# Substitutions in a minibinder against a secreted protein

The target was a secreted protein, or possibly one domain of it, with this sequence: MRARIAAVMVTMAGIAAVTAGPATAASVTTENSPVACATVLNQPCVWQETNTSGVAGVAQVSAAPNQLTLVRVEVKTQKAWGSPWETVSSATTVKFGSARAVTQRVVTNDLKLVCATAGPALDAVKQVTTCTHPF

The binding site lay along several of its beta strands and the neighbouring loops. The starting design was a 69-residue minibinder: VTFDENGGFEFTGGPMDSLEAMIRAAEHRLRQLRREIRRAPTPEALRRFRIYRRFLRVLRAERRARRAQ

Co-folded model of the target and the binder:
Amino acid sequence: MRARIAAVMVTMAGIAAVTAGPATAASVTTENSPVACATVLNQPCVWQETNTSGVAGVAQVSAAPNQLTLVRVEVKTQKAWGSPWETVSSATTVKFGSARAVTQRVVTNDLKLVCATAGPALDAVKQVTTCTHPF
Amino acid sequence: VTFDENGGFEFTGGPMDSLEAMIRAAEHRLRQLRREIRRAPTPEALRRFRIYRRFLRVLRAERRARRAQ
Repeated sequence: MRARIAAVMVTMAGIAAVTAGPATAASVTTENSPVACATVLNQPCVWQETNTSGVAGVAQVSAAPNQLTLVRVEVKTQKAWGSPWETVSSATTVKFGSARAVTQRVVTNDLKLVCATAGPALDAVKQVTTCTHPF
Repeated sequence: VTFDENGGFEFTGGPMDSLEAMIRAAEHRLRQLRREIRRAPTPEALRRFRIYRRFLRVLRAERRARRAQ
């Protein structure tokens, strides 16, 4: 009767299912959708998009039109449980106003994580990092 | 490196993590745009040039501030 390790692994798959909103069918694995993200300034939204060519990390941040904004998205993998997360694909956008970044796709069976960092490009202390759940 | 019409750029394969790299990218883009304007000074090319000039100005001001510390 214990919701053991199998329940935890289902939770990872369940996290992917939590994004069962109607939006992009390619793949949605996070609670942050592009629509919800658009309303919170300087708070990056991050998600993964998966198709037959692999996994891309996607990040978006809303910002004032006069802000020089940075958004960086990284796809990270872990070879074995407890090993360090290593970045295997990344993209950075620096522009005035709202910004979006999309990584090149990665094909791997390793456990994956997508992280985004965003905010004022020249003020790292004000930049925010958020990650998906592992998948 | 890809240049955004609104005064930015994006790159893949590694983080852009230095102010100097951003300055070099903006200077390169402005050289490209200056050549385009000399051949055909379209309203669009002039608009892009002003955007990247502002971008470069902001970056250089930050570099000056860091060097003064």

All structures and outcomes described here were computed, and none was measured in an assay.

In the starting model, the binder's second strand paired with a target strand, with backbone hydrogen bonds from binder F9, F11 and G13 to target V94, T92 and S90. The binder's two helices placed side chains against target L68, V94, F96 and L122. Each variant was made from, and compared with, the best design so far, called the reference. All substitutions were in the binder.

1. For the F9->I variant, binding was expected to be much stronger than the starting design's. Position 9, on the binder's second strand, made the same backbone hydrogen bond with target V94 before and after, so the contacts did not explain the gain. Isoleucine branches at its beta carbon, a shape that suits strands, and may have steadied the pairing. This variant became the reference.

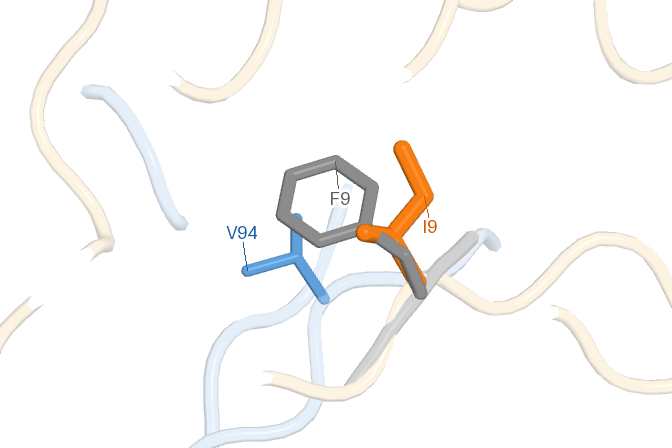
F9->I beside target V94, with the old side chain in gray, the new one in orange and target residues in blue. These views use one predicted model apiece and draw its polar contacts as dashes; only those that persist from model to model count as bonds in the text.

2. With E62->T, modelled binding dropped sharply. Both side chains rested against target L122 from the binder's second helix. Threonine is shorter than glutamate and less comfortable in a helix, so it may have covered the leucine less well or unsettled the helix. E62 stayed.

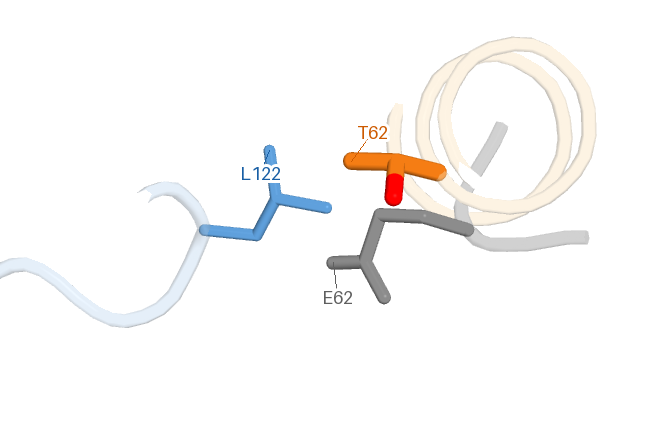
E62->T beside target L122.

3. The F55->M variant's engagement with the target was predicted to intensify greatly. On the second helix, phenylalanine had lain against target L68, V94 and F96. Methionine kept the L68 and F96 contacts, and binder D17 gained a hydrogen bond to target T92. A flexible hydrophobic chain perhaps fitted this patch better than a rigid ring. M55 was carried forward with I9.

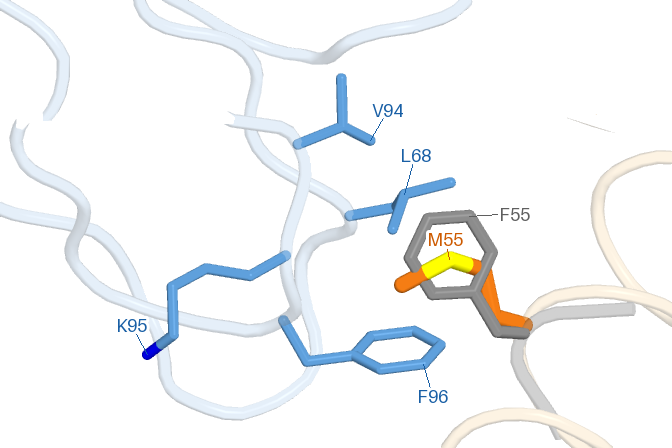
F55->M with target L68, V94, K95 and F96.

4. For R54->Y, the expectation was much weaker binding than the reference's. Tyrosine met target F96 from the second helix, as arginine had, but binder L59 lost its contact with target L122. Arginine can bend to lie along an aromatic ring, whereas the stiffer tyrosine may have nudged the helix out of place. R54 was retained.

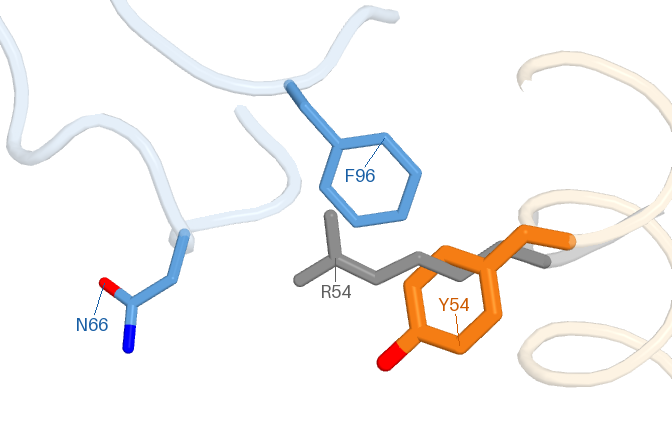
R54->Y with target N66 and F96.

5. When G7->Q + E10->H was tried, computed binding fell steeply. On the second strand, position 7 went from grazing target V94 and K95 to grazing T93 and K95. Histidine at binder position 10 formed hydrogen bonds to target T93 and the T92 backbone, where glutamate had made only faint contact. New hydrogen bonds thus did not guarantee a better prediction. Neither substitution could be blamed alone, and both were dropped.

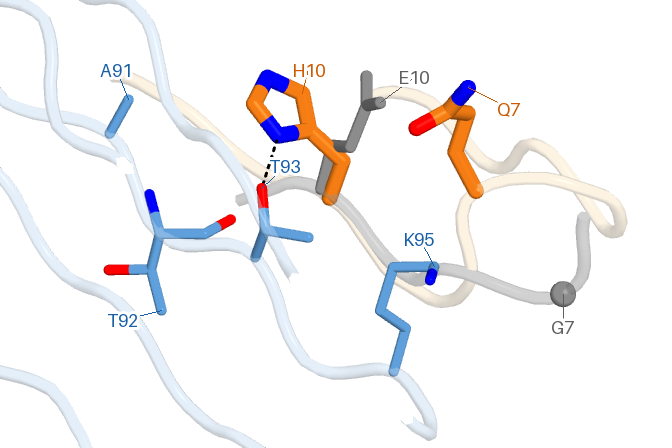
G7->Q + E10->H with target A91, T92, T93 and K95.

6. The F11->M variant's predicted engagement faded markedly. This second-strand position kept its backbone hydrogen bond with target T92, but its side chain no longer leaned on that residue, and binder L59 came away from target L122. The aromatic ring may have supplied a shape that helped seat both strand and helix. F11 stayed.

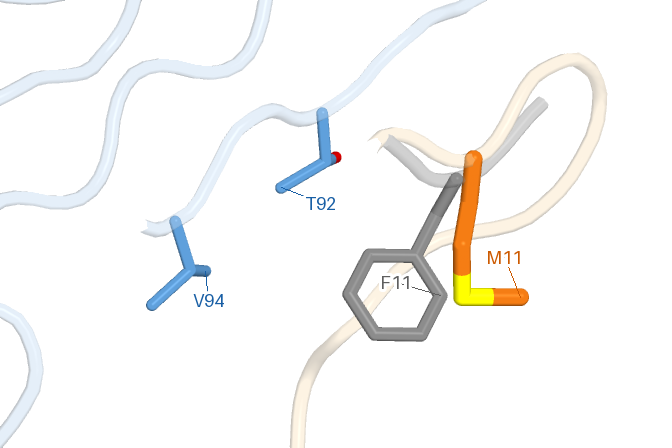
F11->M with target T92 and V94.

7. For D4->Y + G7->V, binding was expected to be far weaker than the reference's. Aspartate on the binder's first strand had only brushed target K95 in the reference. The variant adopted a different pose, with Y4 making backbone hydrogen bonds to target V88 and S90 and lying against S89 and Q104. Binder position 7 traded light contact with target V94 and K95 for light contact with T92. The pair apparently disfavored the earlier strand alignment and was not kept.

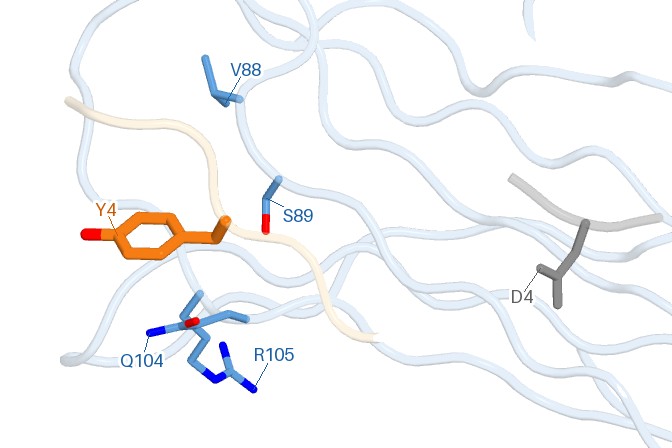
D4->Y with target V88, S89, Q104 and R105, with the old binder laid onto the new pose.

8. With G7->I + L19->W, binding dropped heavily in the model. The pose shifted, leaving binder I7 skimming target T92 instead of V94 and K95. On the first helix, L19 had grazed target L122, while tryptophan found no lasting contact. Binder D17 also lost its salt bridge to target R72 and its hydrogen bond and packing with T92. Either added bulk could have caused the shift, and neither substitution was kept.

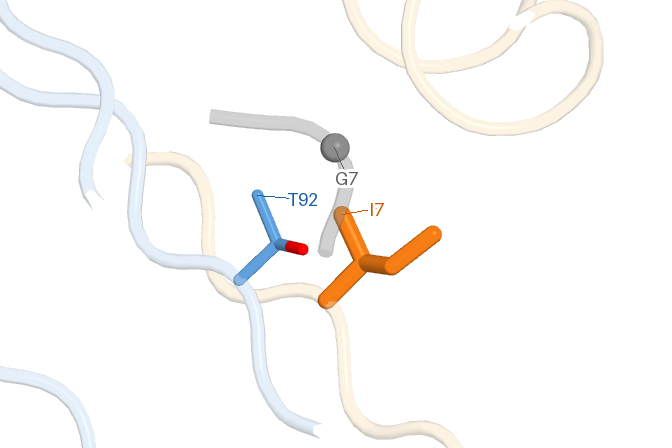
G7->I near target T92, with the old binder laid onto the new pose.

9. The M22->V variant's engagement was predicted to remain steady. Methionine had reached from the first helix to target V94, which the shorter valine hardly met, and binder L59 lost contact with target L122. These contacts seemed dispensable here, which cautioned against blaming earlier declines on the L59 contact alone. The reference kept M22.

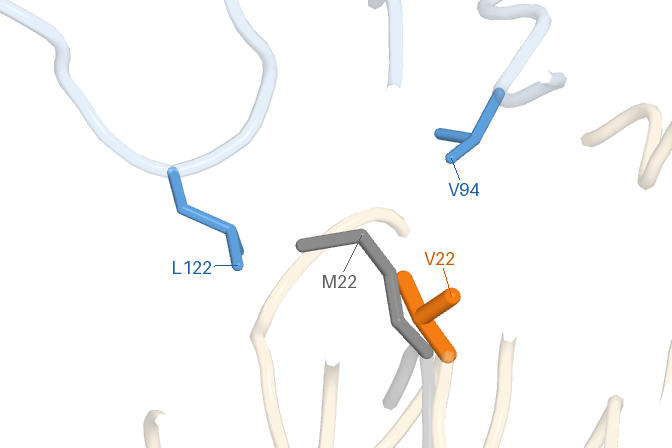
M22->V with target V94 and L122.

10. For M55->V, expected binding was much weaker than the reference's. Methionine had nestled against target L68 and F96, but the valine variant could not be placed reliably, so its contacts were unknown. Valine was plausibly too short for the patch, and its branching also suits helices poorly. M55 remained.

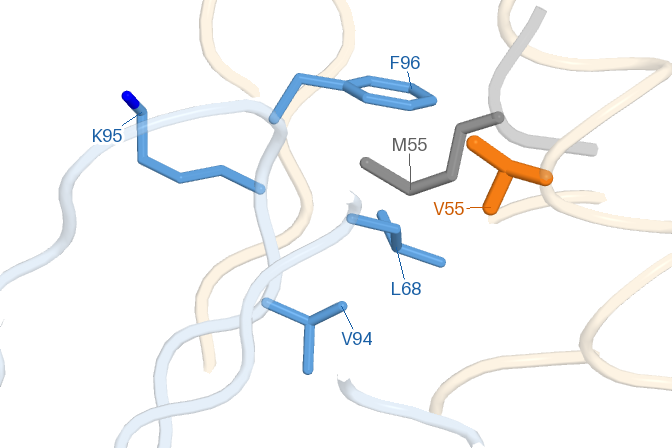
M55->V with target L68, V94, K95 and F96.

11. D4->S was tried, and predicted binding fell sharply. No dependable binding arrangement emerged. Binder D4 had formed a salt bridge with target K95 in the starting design but was only in marginal contact in the reference. Its negative charge may still have helped near the lysine, or it may have supported the binder's own fold; so faint a contact could not settle this. D4 stayed.

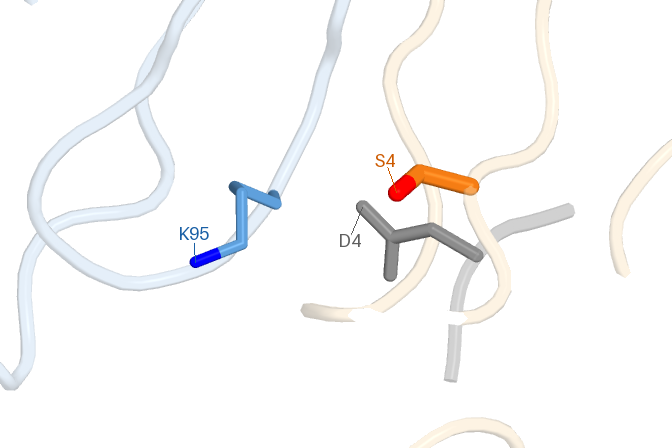
D4->S near target K95, with the variant laid onto the earlier design's pose.

12. The F11->V variant's modelled engagement faded. Like methionine, valine preserved the backbone hydrogen bond to target T92 but lost the side-chain packing. Binder D17 also let go of T92. New contacts from binder E10, M16 and R66 to target T93, T92 and the L122 backbone, respectively, did not compensate. Valine's preference for strands might explain why it cost less than methionine, but phenylalanine was retained.

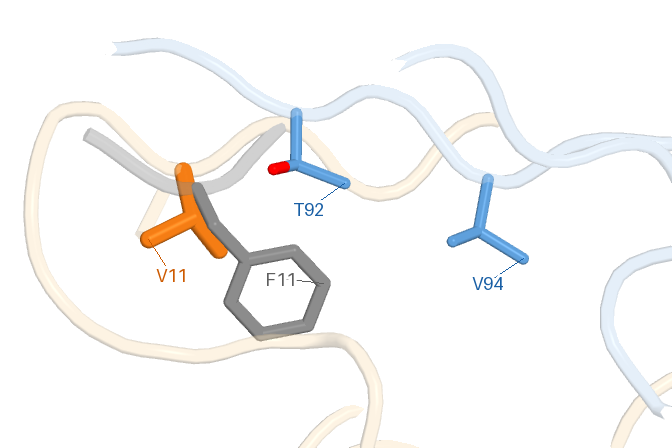
F11->V with target T92 and V94.

13. For the R54->P variant, binding was expected to be far weaker than the reference's. Arginine had rested on target F96, whereas the proline variant had no trustworthy placement. Proline lacks the backbone NH needed for helical hydrogen bonding, so it probably distorted the second helix as well as removing a long side chain. It was not kept.

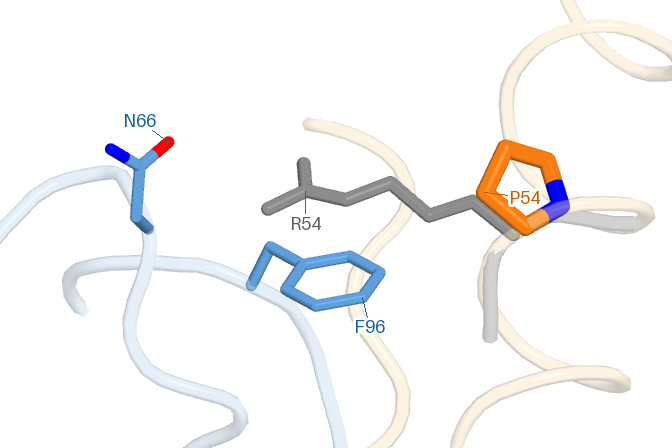
R54->P near target N66 and F96, with the variant laid onto the earlier design's pose.

14. With D17->N + M55->W, computed binding dropped steeply. In the binder's loop, D17 had packed against target L70 and T92, hydrogen-bonded to T92 and formed a salt bridge with R72; neutral asparagine merely brushed them. Tryptophan added target V94 to methionine's L68 and F96 contacts. Binder F11, V58 and R66 gained contacts with target V94, F96 and L122, respectively, but binder G13 lost its backbone hydrogen bond to target S90. The large ring may have pried at the strand pairing, or the loop may have loosened without its charge. Both substitutions were discarded.

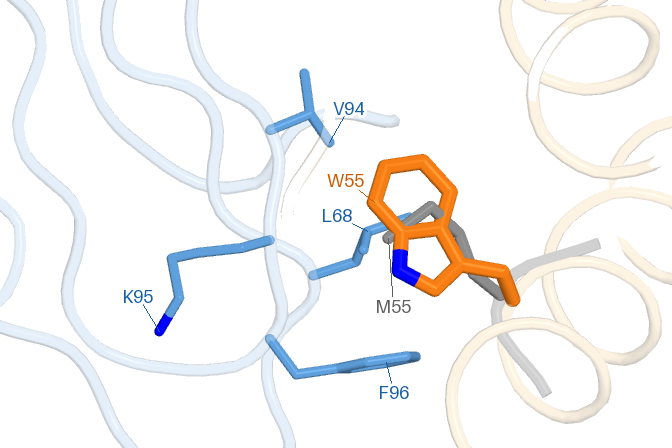
M55->W with target L68, V94, K95 and F96.

15. The E10->T + D17->P variant's engagement was predicted to intensify. Threonine, well suited to a strand, made a hydrogen bond to target T93, which glutamate had only grazed. Proline stayed against target T92 but gave up aspartate's other contacts, including the salt bridge. Binder M16 now lay against target L70 and R72, and the binder's G14 backbone hydrogen-bonded to R72, although binder F11 stopped packing against target T92. Proline may have stiffened the loop in a useful shape, but the credit could not be divided. Both substitutions entered the reference.

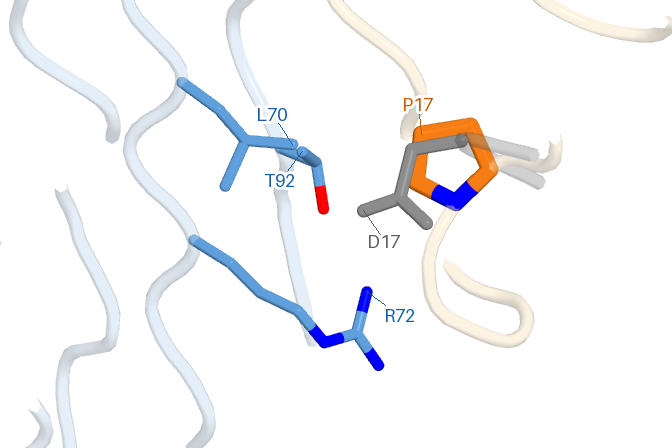
D17->P with target L70, R72 and T92.

16. For N6->L, expected binding was on par with the reference's. This position, in the loop between the binder's strands, only skimmed target K95 with either side chain. Leucine seemingly had little surface to bury there, and N6 stayed.

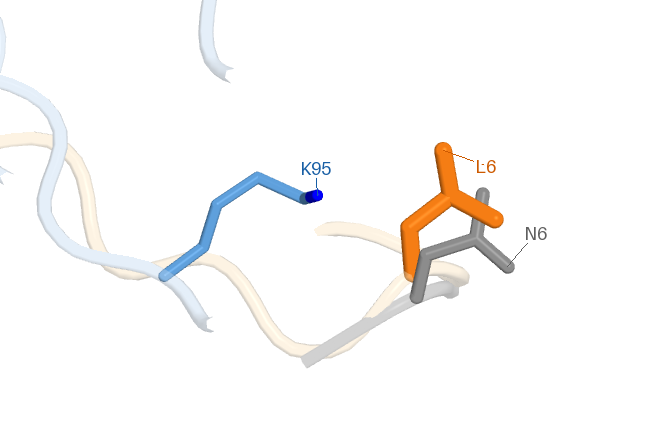
N6->L near target K95.

17. When I9->R + E62->R was tried, modelled binding dropped. Binder R9 kept the backbone hydrogen bond with target V94, while binder R62 still lay against target L122 and added a hydrogen bond to its backbone. These contacts did not account for the decline. Losing isoleucine's strand preference or adding positive charge could have contributed, and the pair was set aside.

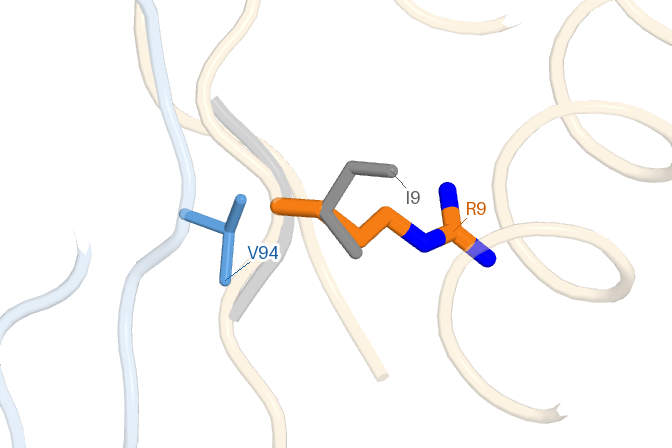
I9->R beside target V94.

18. The T10->S variant's predicted engagement remained steady. Serine kept a hydroxyl group on the second strand, along with the hydrogen bond to target T93, suggesting that threonine's methyl group added little. The reference kept T10.

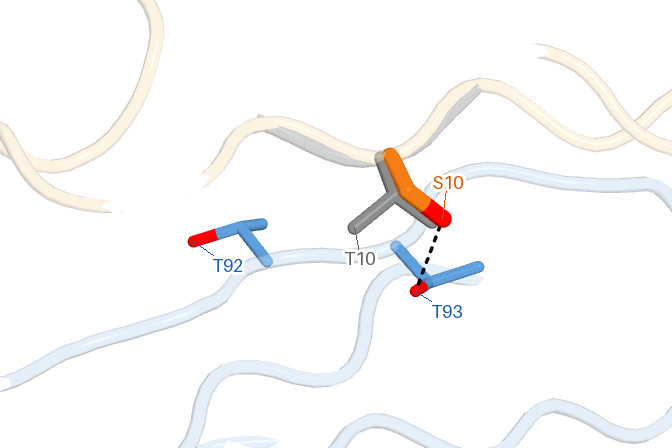
T10->S with target T92 and T93.

19. For T10->Q, binding was expected to match the reference's. Glutamine lost the hydrogen bond to target T93 and only brushed T92 and T93. Meanwhile, binder F11 regained its packing against target T92, and the binder's P15 backbone bonded to target R72. Either these gains offset the loss or the T93 bond mattered little. T10 stayed.

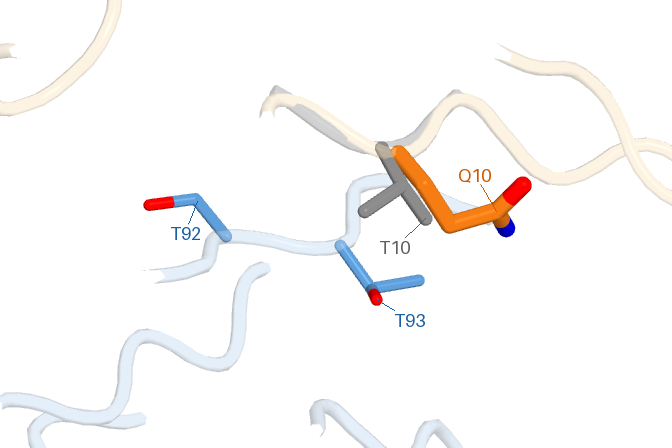
T10->Q with target T92 and T93.

The best design overall was variant 15, which carried F9->I + E10->T + D17->P + F55->M and was predicted to bind far better than the start, with a confidently modelled interface. Its sequence was: VTFDENGGITFTGGPMPSLEAMIRAAEHRLRQLRREIRRAPTPEALRRFRIYRRMLRVLRAERRARRAQ

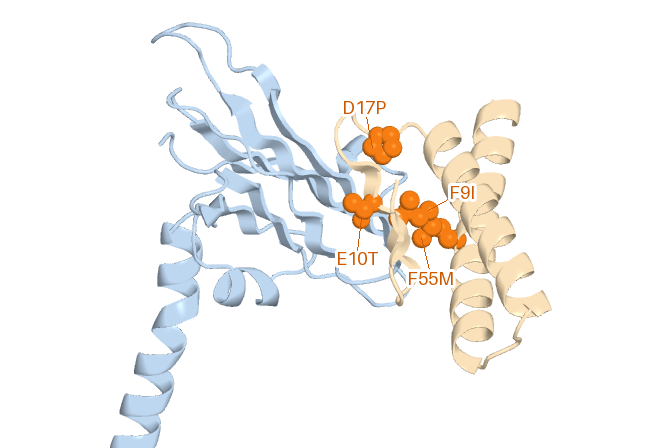
The whole final complex, with the target in pale blue, the binder in pale orange and the side chains that differ from the start as orange spheres.

The predictions favored a binder that paired its backbone with target S90, T92 and V94 and covered the adjacent hydrophobic surface with a helix. On the binder's pairing strand, they preferred isoleucine to phenylalanine at position 9, and phenylalanine to methionine or valine at 11. Position 10 accepted threonine, serine or glutamine. In the following loop, P17 was favored together with T10, in an arrangement where binder G14 and M16 engaged target R72.

On the binder's second helix, the predictions favored flexible, hydrophobic methionine at 55 against target L68 and F96, arginine at 54 against target F96, and glutamate at 62 against target L122. They argued against phenylalanine or valine at 55, tyrosine or proline at 54, and threonine at 62. Elsewhere in the binder, they supported keeping aspartate at 4 and tolerated leucine at 6 and valine at 22. Larger residues in place of G7, tryptophan at 19 or 55, and arginine at 9 or 62 appeared only in disfavored pairs, so the case for avoiding each individually was less certain.